Designing a nanobody against 6-carboxy-5,6,7,8-tetrahydropterin synthase

The target was the bacterial enzyme 6-carboxy-5,6,7,8-tetrahydropterin synthase. The site was a mostly helical surface, with adjoining loops, that mixed charged and hydrophobic side chains.

Target sequence: MFEIKVTEQFCASHQLRGHDGRCENLHGHNWQVDVAAESRELDKIGVVVDFEEVKRTLHDILEEFDHRNLNDCPPFDNGKNPTAELLAEHIYASLEKAFGAGRFRFTSVTVWETKDACATYRP

Starting nanobody (VHH): QVQLQESGGGLVQPGGSLRLSCAASGSKVRARVVGWYRQAPGKQREPVAISYYGGRLEYAEPVKGRFTISRDNAQNKVYLQMNSLKPEDTAVYYCWLYNFVTDIESWGQGTQVTVSS

Co-folded model of the target and the binder:
């Protein structure tokens, strides 16, 4: 079993409705997103999947959120709180939809709100 | 708004070829999943060929080896090369574009392909 990891960053604001605290106020982060993929089989050149391909896909996903208020972006534009946990789950689902079924699979998405706090989604 | 315009359909004899073209505006083909669906009279719309973001291609079994999907990212177009056409391929063919982040699908108006003697 072989695993690869790639990382991308974006900037966005959010607020978490229904909580009493600072998170209910609009605030922003420099977010980091780590993606892991694995396969039992390597391709003919010996890789799980091209790093550049995954990074470019992740970049295109994050462009839907970059420099925006996450609460105004689907799927968070209808009352669903854009937490690091739910953002990680959504990015995972988007990667799966972008690539479809294949010889490798994504195993996790980790979303860092700050340098020292993250949430990870694993299917 | 995303708009998709198909062209290249028509009447062709069995064994013939056609090339369908789809011009997209309001979205970049490069950054999307794209494909072709078809619908024969009285049947459900079914996928024919899908080009995923990562370059993986998927074909319906009845068209494998005969049809080829491709993109031109610079011109923002999607193509379907259809060879060795059979009467069973007669249908309206729809261009399809899927935004995998927003979960929004976009459809063209369709182009008629008729394979008949």
């Amino acid at each position: 079993m072989f695993e690869i990891k790639v990382t991308e960053q974006f900037c966005a604001s959010h607020q978490l409705r229904g909580h009493d605290g600072r998170c209910e106020n609009l605030h922003g982060h420099n977010w980091q997103v780590d993606v892991a993929a694995e396969s039992r089989e390597l391709d003919k050149i010996g890789v799980v999947v091209d790093f550049e391909e995954v990074k470019r896909t992740l970049h295109d996903i994050l462009e839907e959120f970059d420099h925006r208020n996450l609460n105004d972006c689907p799927p968070f534009d209808n009352g669903k709180n854009p937490t690091a946990e739910l953002l990680a789950e959504h990015i995972y689902a988007s990667l799966e939809k972008a690539f479809g079924a294949g010889r490798f699979r994504f195993t996790s998405v980790t979303v860092w709100e700050t340098k020292d706090a993250c949430a990870t989604y694993r299917p | 708004q995303v708009q998709l315009q198909e062209s290249g359909g028509g009447l062709v004899q069995p064994g013939g070829s056609l090339r369908l073209s789809c011009a997209a505006s309001g979205s970049k083909v490069r950054a999307r999943v794209v494909g072709w669906y078809r619908q024969a009279p009285g049947k459900q719309r079914e996928p024919v060929a899908i080009s995923y973001y990562g370059g993986r291609l998927e074909y319906a079994e009845p068209v494998k080896g005969r049809f080829t999907i491709s993109r031109d990212n610079a011109q923002n177009k999607v193509y379907l090369q259809m060879n060795s056409l059979k009467p069973e391929d007669t249908a309206v063919y729809y261009c399809w574009l899927y935004n995998f982040v927003t979960d929004i699908e976009s459809w063209g108006q369709g182009t008629q392909v008729t394979v008949s003697s």

Numbering runs sequentially along each chain and follows no antibody scheme. All structures and effects on binding were computed, so they are plausible estimates rather than measurements.

In the starting model, the binder's CDR1 faced target D60 and E64, CDR2 lay against target T57 and A98 through A101, and CDR3 reached target I61, F65, H90, S94 and K97. Each variant was made from the best design so far, called the reference, and compared with it. Edits were carried forward only where stated.

1. Y52R changed a CDR2 tyrosine that rested on target A98, F99 and G100. Due to this edit, the predicted interaction was reinforced, and the variant became the reference. The arginine still lay against F99 and G100 and added a hydrogen bond to the backbone of target K97. Nearby, binder Y53 reached target F99, and the backbone of binder G54 bonded to target E53. These added links probably explained the gain.

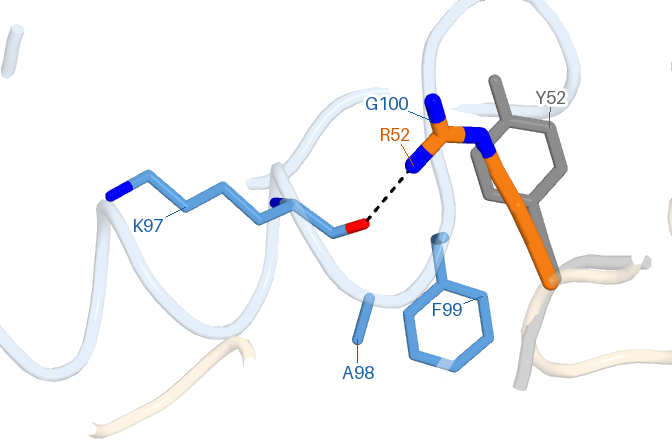
Y52R beside target K97 through G100, with the old side chain gray, the new one orange and target residues blue. Only one of the repeated predictions is pictured each time, with dashes for its possible hydrogen bonds; the description keeps to bonds found in a majority of the models.

2. Y98I+F100Y altered CDR3, where Y98 touched target K97, and F100 contacted target I61, S94, K97 and A98. Predicted affinity for the target worsened. Binder I98 found no lasting partner, while Y100 kept the phenylalanine's contacts. Either the lost packing or a hydroxyl in a largely nonpolar spot could have been responsible.

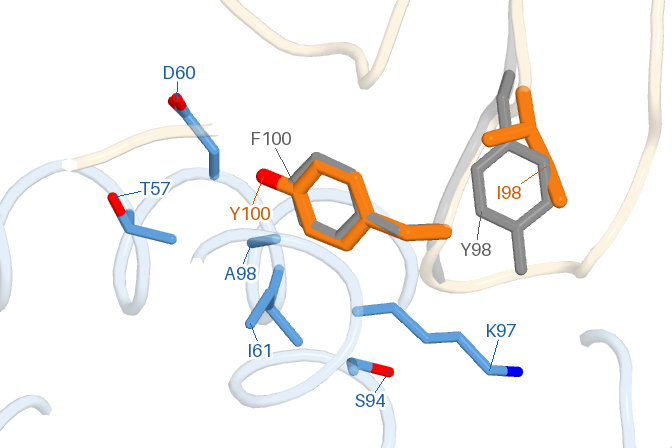
Y98I+F100Y with target I61, S94, K97 and A98.

3. R52Y+Y53D changed two CDR2 residues. R52 had bonded to the backbone of target K97, while Y53 lay against target T57, A98 and F99 and hydrogen-bonded to D60. This variant's affinity was estimated to be higher than the reference's, and it took over that role. Binder Y52 resumed its original contacts, and D53 hydrogen-bonded to target T57 while keeping a backbone bond to A98. Binder K28 and R30 gained salt bridges to target E63, perhaps outweighing the cost of an acid near target D60. Only Y53D now differed from the start, so the net gain belonged to it.

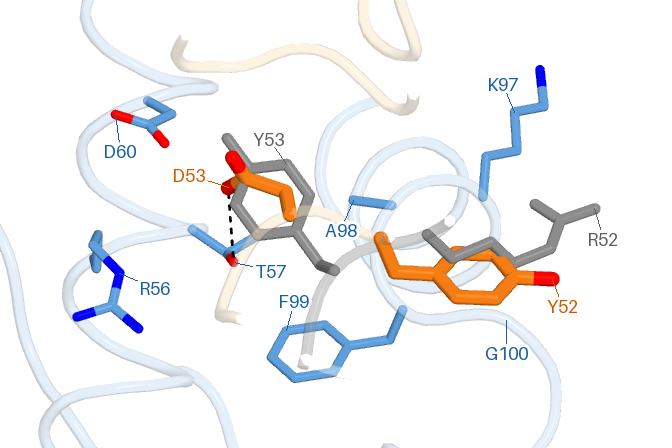
R52Y+Y53D with target T57, D60 and K97 through G100.

4. G54L replaced a CDR2 glycine that only grazed target E53, R56 and T57. With this edit, the modelled interaction was undermined. The leucine settled against target E53 and F99, so lost contacts did not explain the result. Its bulk may have strained the turn or shielded the target's carboxylate from water.

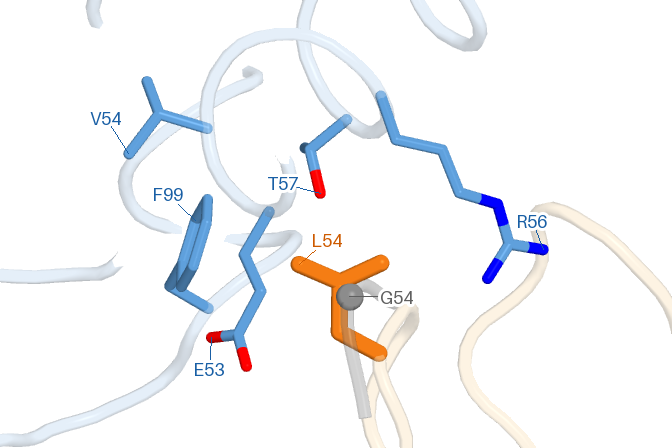
G54L among target E53, R56, T57 and F99.

5. R56I replaced a CDR2 arginine that leaned on target F99 and hydrogen-bonded to the backbone of F99 and A101. Computed affinity declined. The isoleucine merely brushed those residues, and binder V33 lost contact with target A98. A short hydrocarbon side chain cannot donate hydrogen bonds to backbone carbonyls, which was the likely cost.

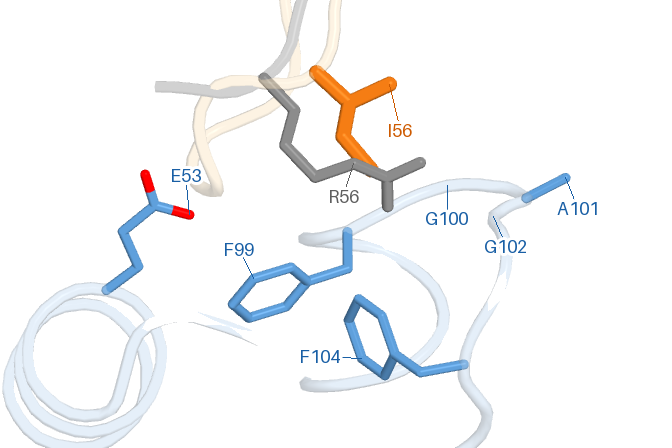
Binder R56I with target E53, F99 and A101.

6. G54A added a methyl group to the CDR2 glycine lying at the fringe of target E53, R56 and T57. The variant's estimated affinity exceeded that of the reference, and the edit was carried forward. The alanine touched target F99, and binder R56 gained a salt bridge to target E53. Since leucine had also reached F99, the advantage seemed to lie in making that contact with little bulk, leaving room for the ion pair.

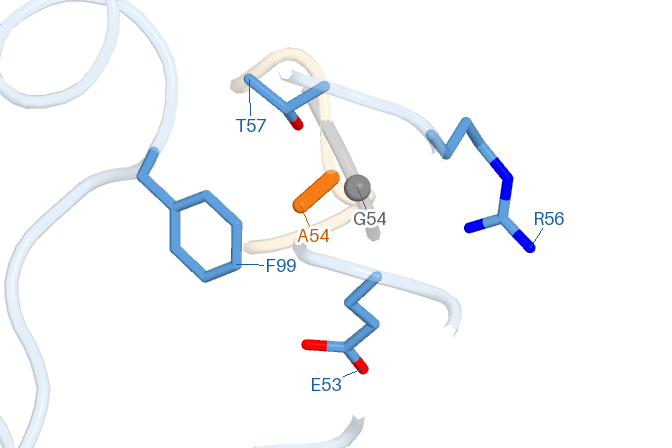
G54A near target E53, R56, T57 and F99.

7. R32Y exchanged the CDR1 arginine that formed a salt bridge with target E64. The edit severely undermined the predicted interaction. The binder could no longer be placed reliably, so no new contacts could be read. Tyrosine carries no positive charge, and the ion pair may have been an important anchor.

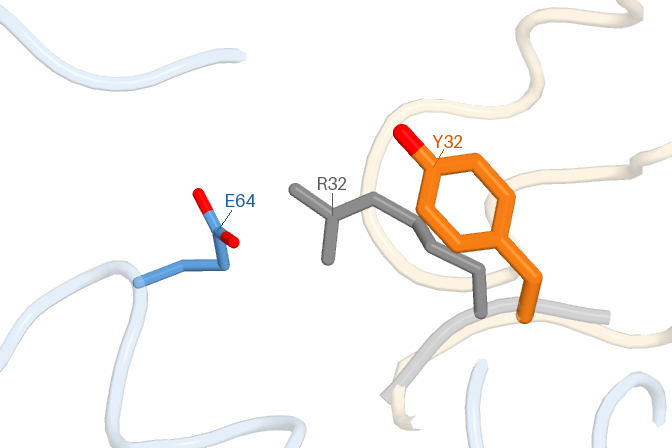
R32Y with target E64.

8. Y52L put a branched aliphatic side chain where the CDR2 ring covered target A98, F99 and G100. Predicted affinity fell sharply. Of those partners, leucine kept only F99, and binder D53 lost its packing against target T57 and D60. The broad ring apparently both covered this patch and helped position its neighbor.

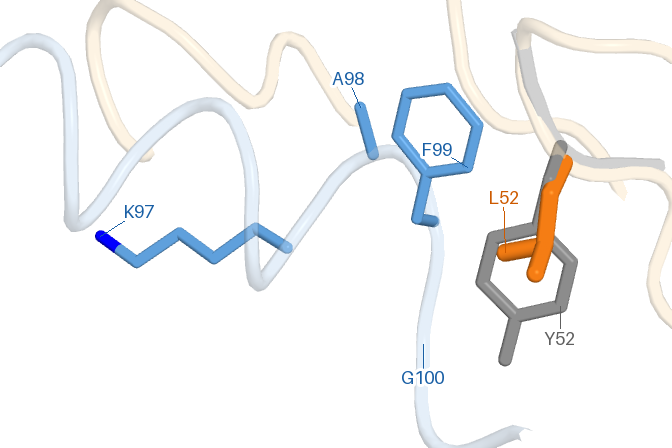
Y52L beside target A98, F99 and G100.

9. K28R swapped one base for another at a CDR1 position paired with target E63. Affinity was estimated to be close to that of the reference, which stayed in place. The arginine bridged both target E63 and E64. The second bridge may have added little because binder R32 already engaged that glutamate.

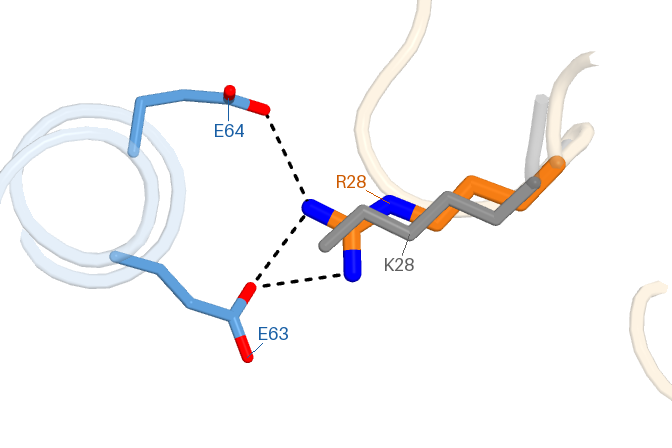
K28R with target E63 and E64.

10. Y98M replaced the CDR3 tyrosine lying along target K97. The edit left the modelled interaction essentially undisturbed and was not kept. Methionine made the same contact, and binder D103 also packed against the lysine. A long nonpolar side chain could evidently stand in for the ring, whereas the shorter isoleucine of variant 2 had lost touch.

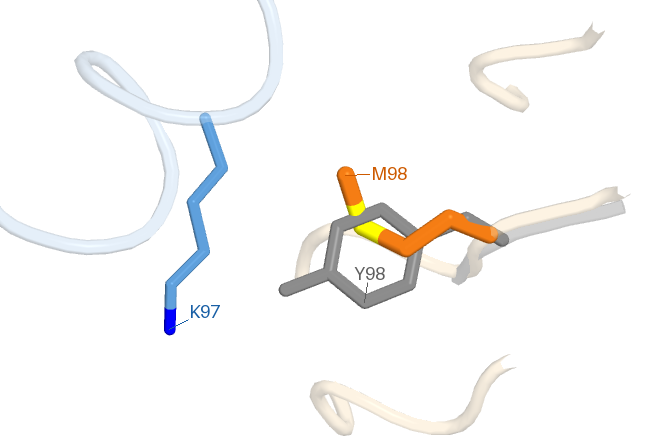
Y98M next to target K97.

11. K28S+Y52R changed the CDR1 lysine paired with target E63 and the CDR2 tyrosine on target A98, F99 and G100. Computed affinity worsened greatly. Binder R52 made the same contacts as in variant 1, but S28 had no stable partner, R30 lost target E63, and D53 no longer packed against target T57 and D60. Losing both bridges to E63 was a plausible cause, although R52 may also have suited a neighboring aspartate less well than a tyrosine.

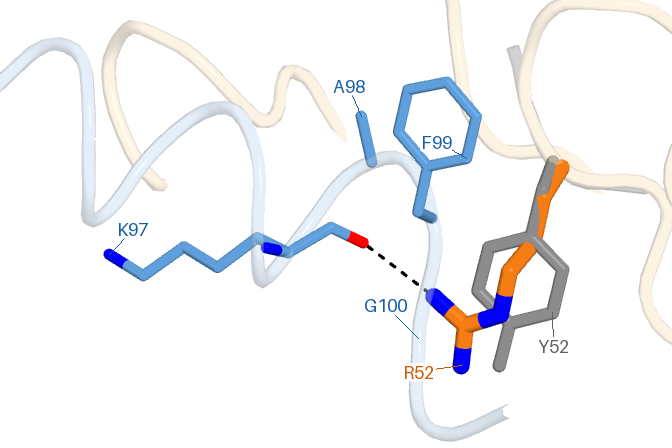
The Y52R edit with target K97 through G100.

12. V101Y enlarged a CDR3 valine that sat against target I61, E64 and F65, its backbone bonded to target H90. This variant's affinity was estimated to be far below that of the reference. No dependable binding arrangement emerged. A recess that fitted valine was probably too small for a phenol ring.

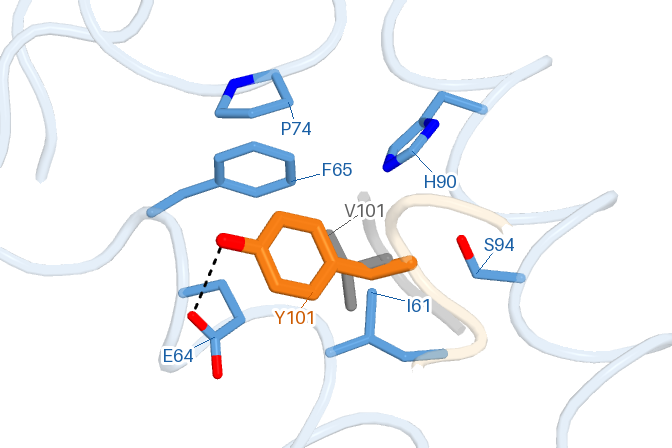
V101Y among target I61, E64, F65 and H90.

13. V33I+F100L altered the CDR1 valine touching target A98 and the CDR3 phenylalanine on target I61, K97 and A98. Together, the edits greatly weakened the predicted interaction, and the binder's placement became uncertain. Both side chains remained hydrophobic, suggesting that shape mattered around target A98, but neither edit could be blamed alone.

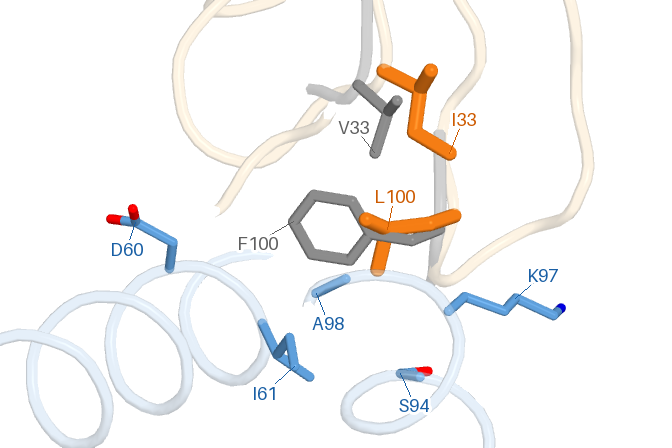
V33I+F100L with target I61, K97 and A98.

14. F100Y+V101D changed adjacent CDR3 residues that shared target I61 and made backbone hydrogen bonds to target S94 and H90, respectively. Expected affinity dropped steeply. Binder Y100 kept the ring's packing, but both hydrogen bonds disappeared. D101 gave up the valine's packing and sat near target E64, which lost its bridge to binder R32 while gaining one to K28. Charge repulsion in a hydrophobic patch was a likely contributor, though the aspartate was never tested alone.

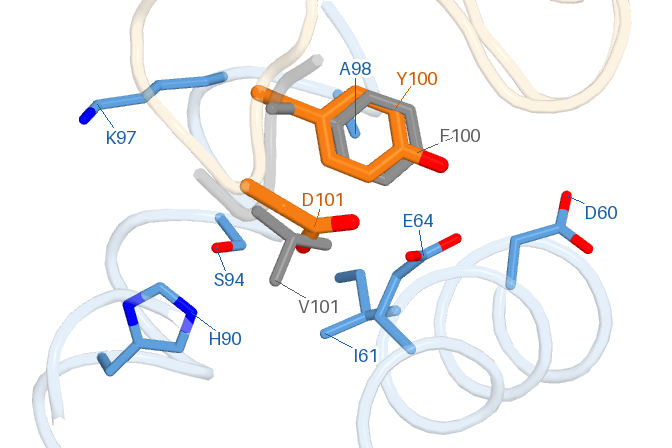
F100Y+V101D with target I61, E64, H90 and S94.

15. Y52A placed a methyl group where the CDR2 tyrosine met target A98, F99 and G100. The variant's estimated affinity was much lower than the reference's. Its modelled complex was too uncertain to interpret, but as with leucine, the side chain was presumably too small to span this surface.

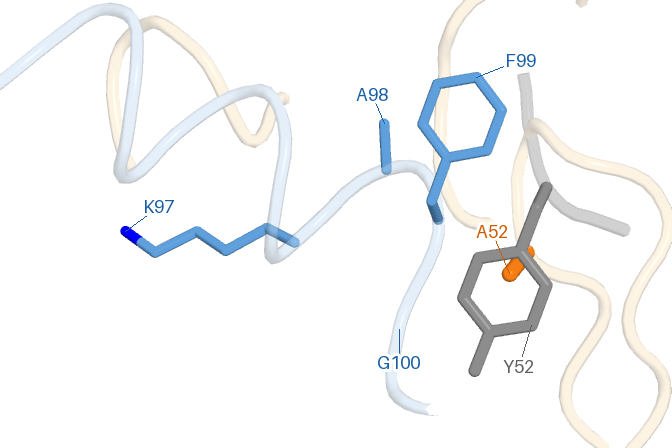
Y52A near target A98, F99 and G100.

16. K28H+D53Q replaced the CDR1 lysine bridging to target E63 and the CDR2 aspartate that hydrogen-bonded to target T57 and touched D60 and A98. Due to these edits, the predicted interaction was weakened. Glutamine kept the bond to T57 and reached target F99, but histidine held no consistent contact. Binder R30, R32 and R56 lost their bridges to target E63, E64 and E53, respectively. Either edit could have unsettled this network.

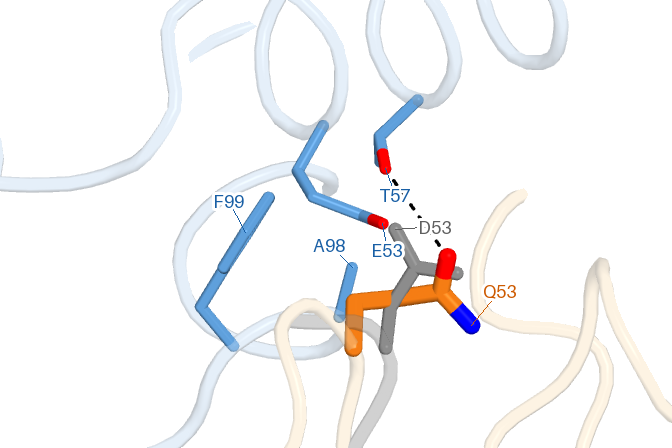
D53Q with target E53, T57, A98 and F99, the old binder laid onto the new pose.

17. F100W introduced a larger ring at the CDR3 position nestled among target I61, K97 and A98. Predicted affinity deteriorated badly, and no trustworthy placement was found. The space between these helical residues may have had room for a phenyl ring but not an indole.

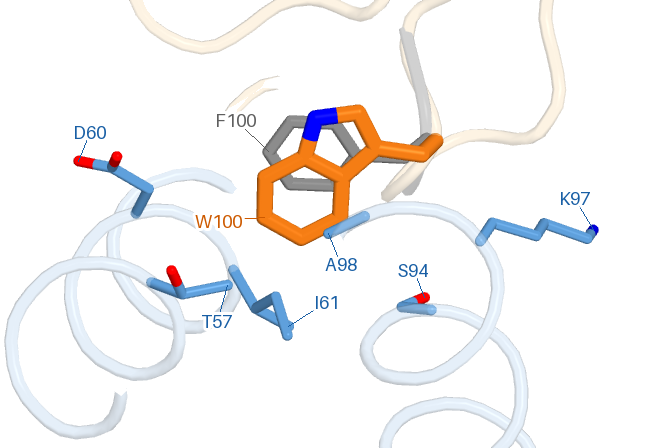
F100W among target I61, S94, K97 and A98.

18. D53L put a nonpolar side chain of similar shape in place of the CDR2 aspartate, which bonded to target T57 and lay near the like charge of D60. Affinity was estimated to be lower than that of the reference. Leucine contacted target T57, A98 and F99 but lacked the side-chain hydrogen bond. Binder K28 and R30 both lost target E63, and R30 lay near target R56 again, as at the start. The aspartate thus seemed to favor a pose that aligned CDR1 with the target's acids.

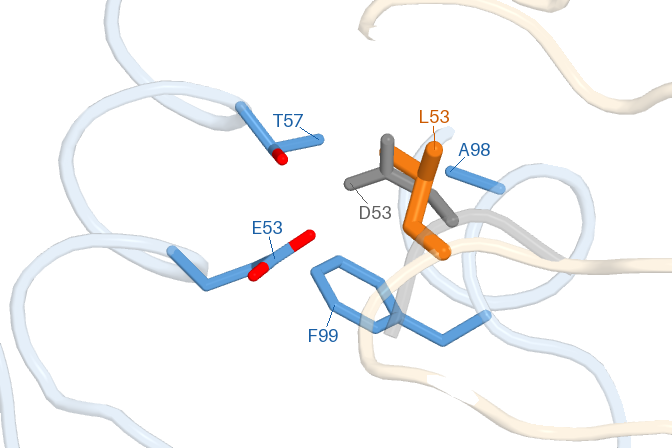
D53L with target E53, T57, A98 and F99, the old binder superimposed on the new pose.

19. R32S shortened the CDR1 residue paired with target E64. Due to this edit, the modelled interaction was strongly undermined. Serine made no persistent contact, binder A31 came away from target D60, and binder Y52 from target A98. A new hydrogen bond from binder Y98 to target K97 did not compensate. Together with R32Y, this suggested that the salt bridge steadied the wider interface.

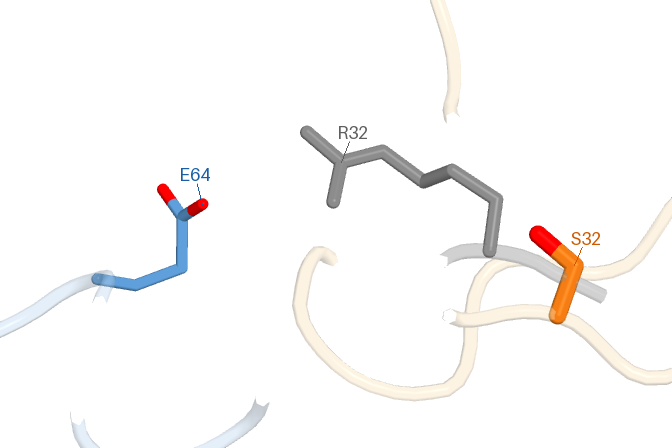
R32S with target E64.

The best design was variant 6, carrying Y53D+G54A relative to the start, and it was predicted to bind far better than the starting nanobody.

Final sequence: QVQLQESGGGLVQPGGSLRLSCAASGSKVRARVVGWYRQAPGKQREPVAISYDAGRLEYAEPVKGRFTISRDNAQNKVYLQMNSLKPEDTAVYYCWLYNFVTDIESWGQGTQVTVSS

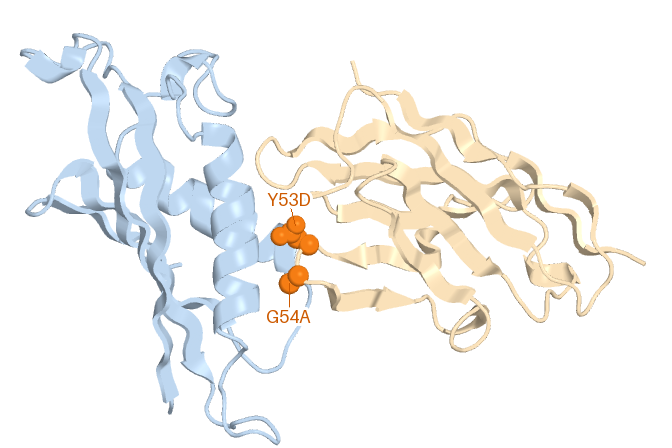
The final complex, with the target pale blue, the binder pale orange and the side chains changed by Y53D+G54A as orange spheres.

Against this target, the predictions favored a closely fitted hydrophobic center in CDR3: F100 against target I61, K97 and A98, and V101 against target I61, E64 and F65. Every variant that altered either fared worse, including single edits to larger rings. Binder position 98 accepted tyrosine or methionine along target K97.

In CDR1, they favored positive charges at K28, R30 and R32, facing target D60, E63 and E64. Lysine or arginine served at position 28, while both neutral replacements of R32 were very costly.

In CDR2, they favored a large side chain at position 52 over target F99 and G100, with tyrosine the best supported, since arginine had helped only beside Y53. They also preferred aspartate at 53 bonding to target T57, alanine at 54 against target F99, and arginine at 56 reaching target E53. The changes to avoid, by these predictions, were shrinking binder position 52, placing leucine at 53 or 54, removing the charge at 32 or 56, and adding bulk or, probably, an acid to the hydrophobic tip of CDR3.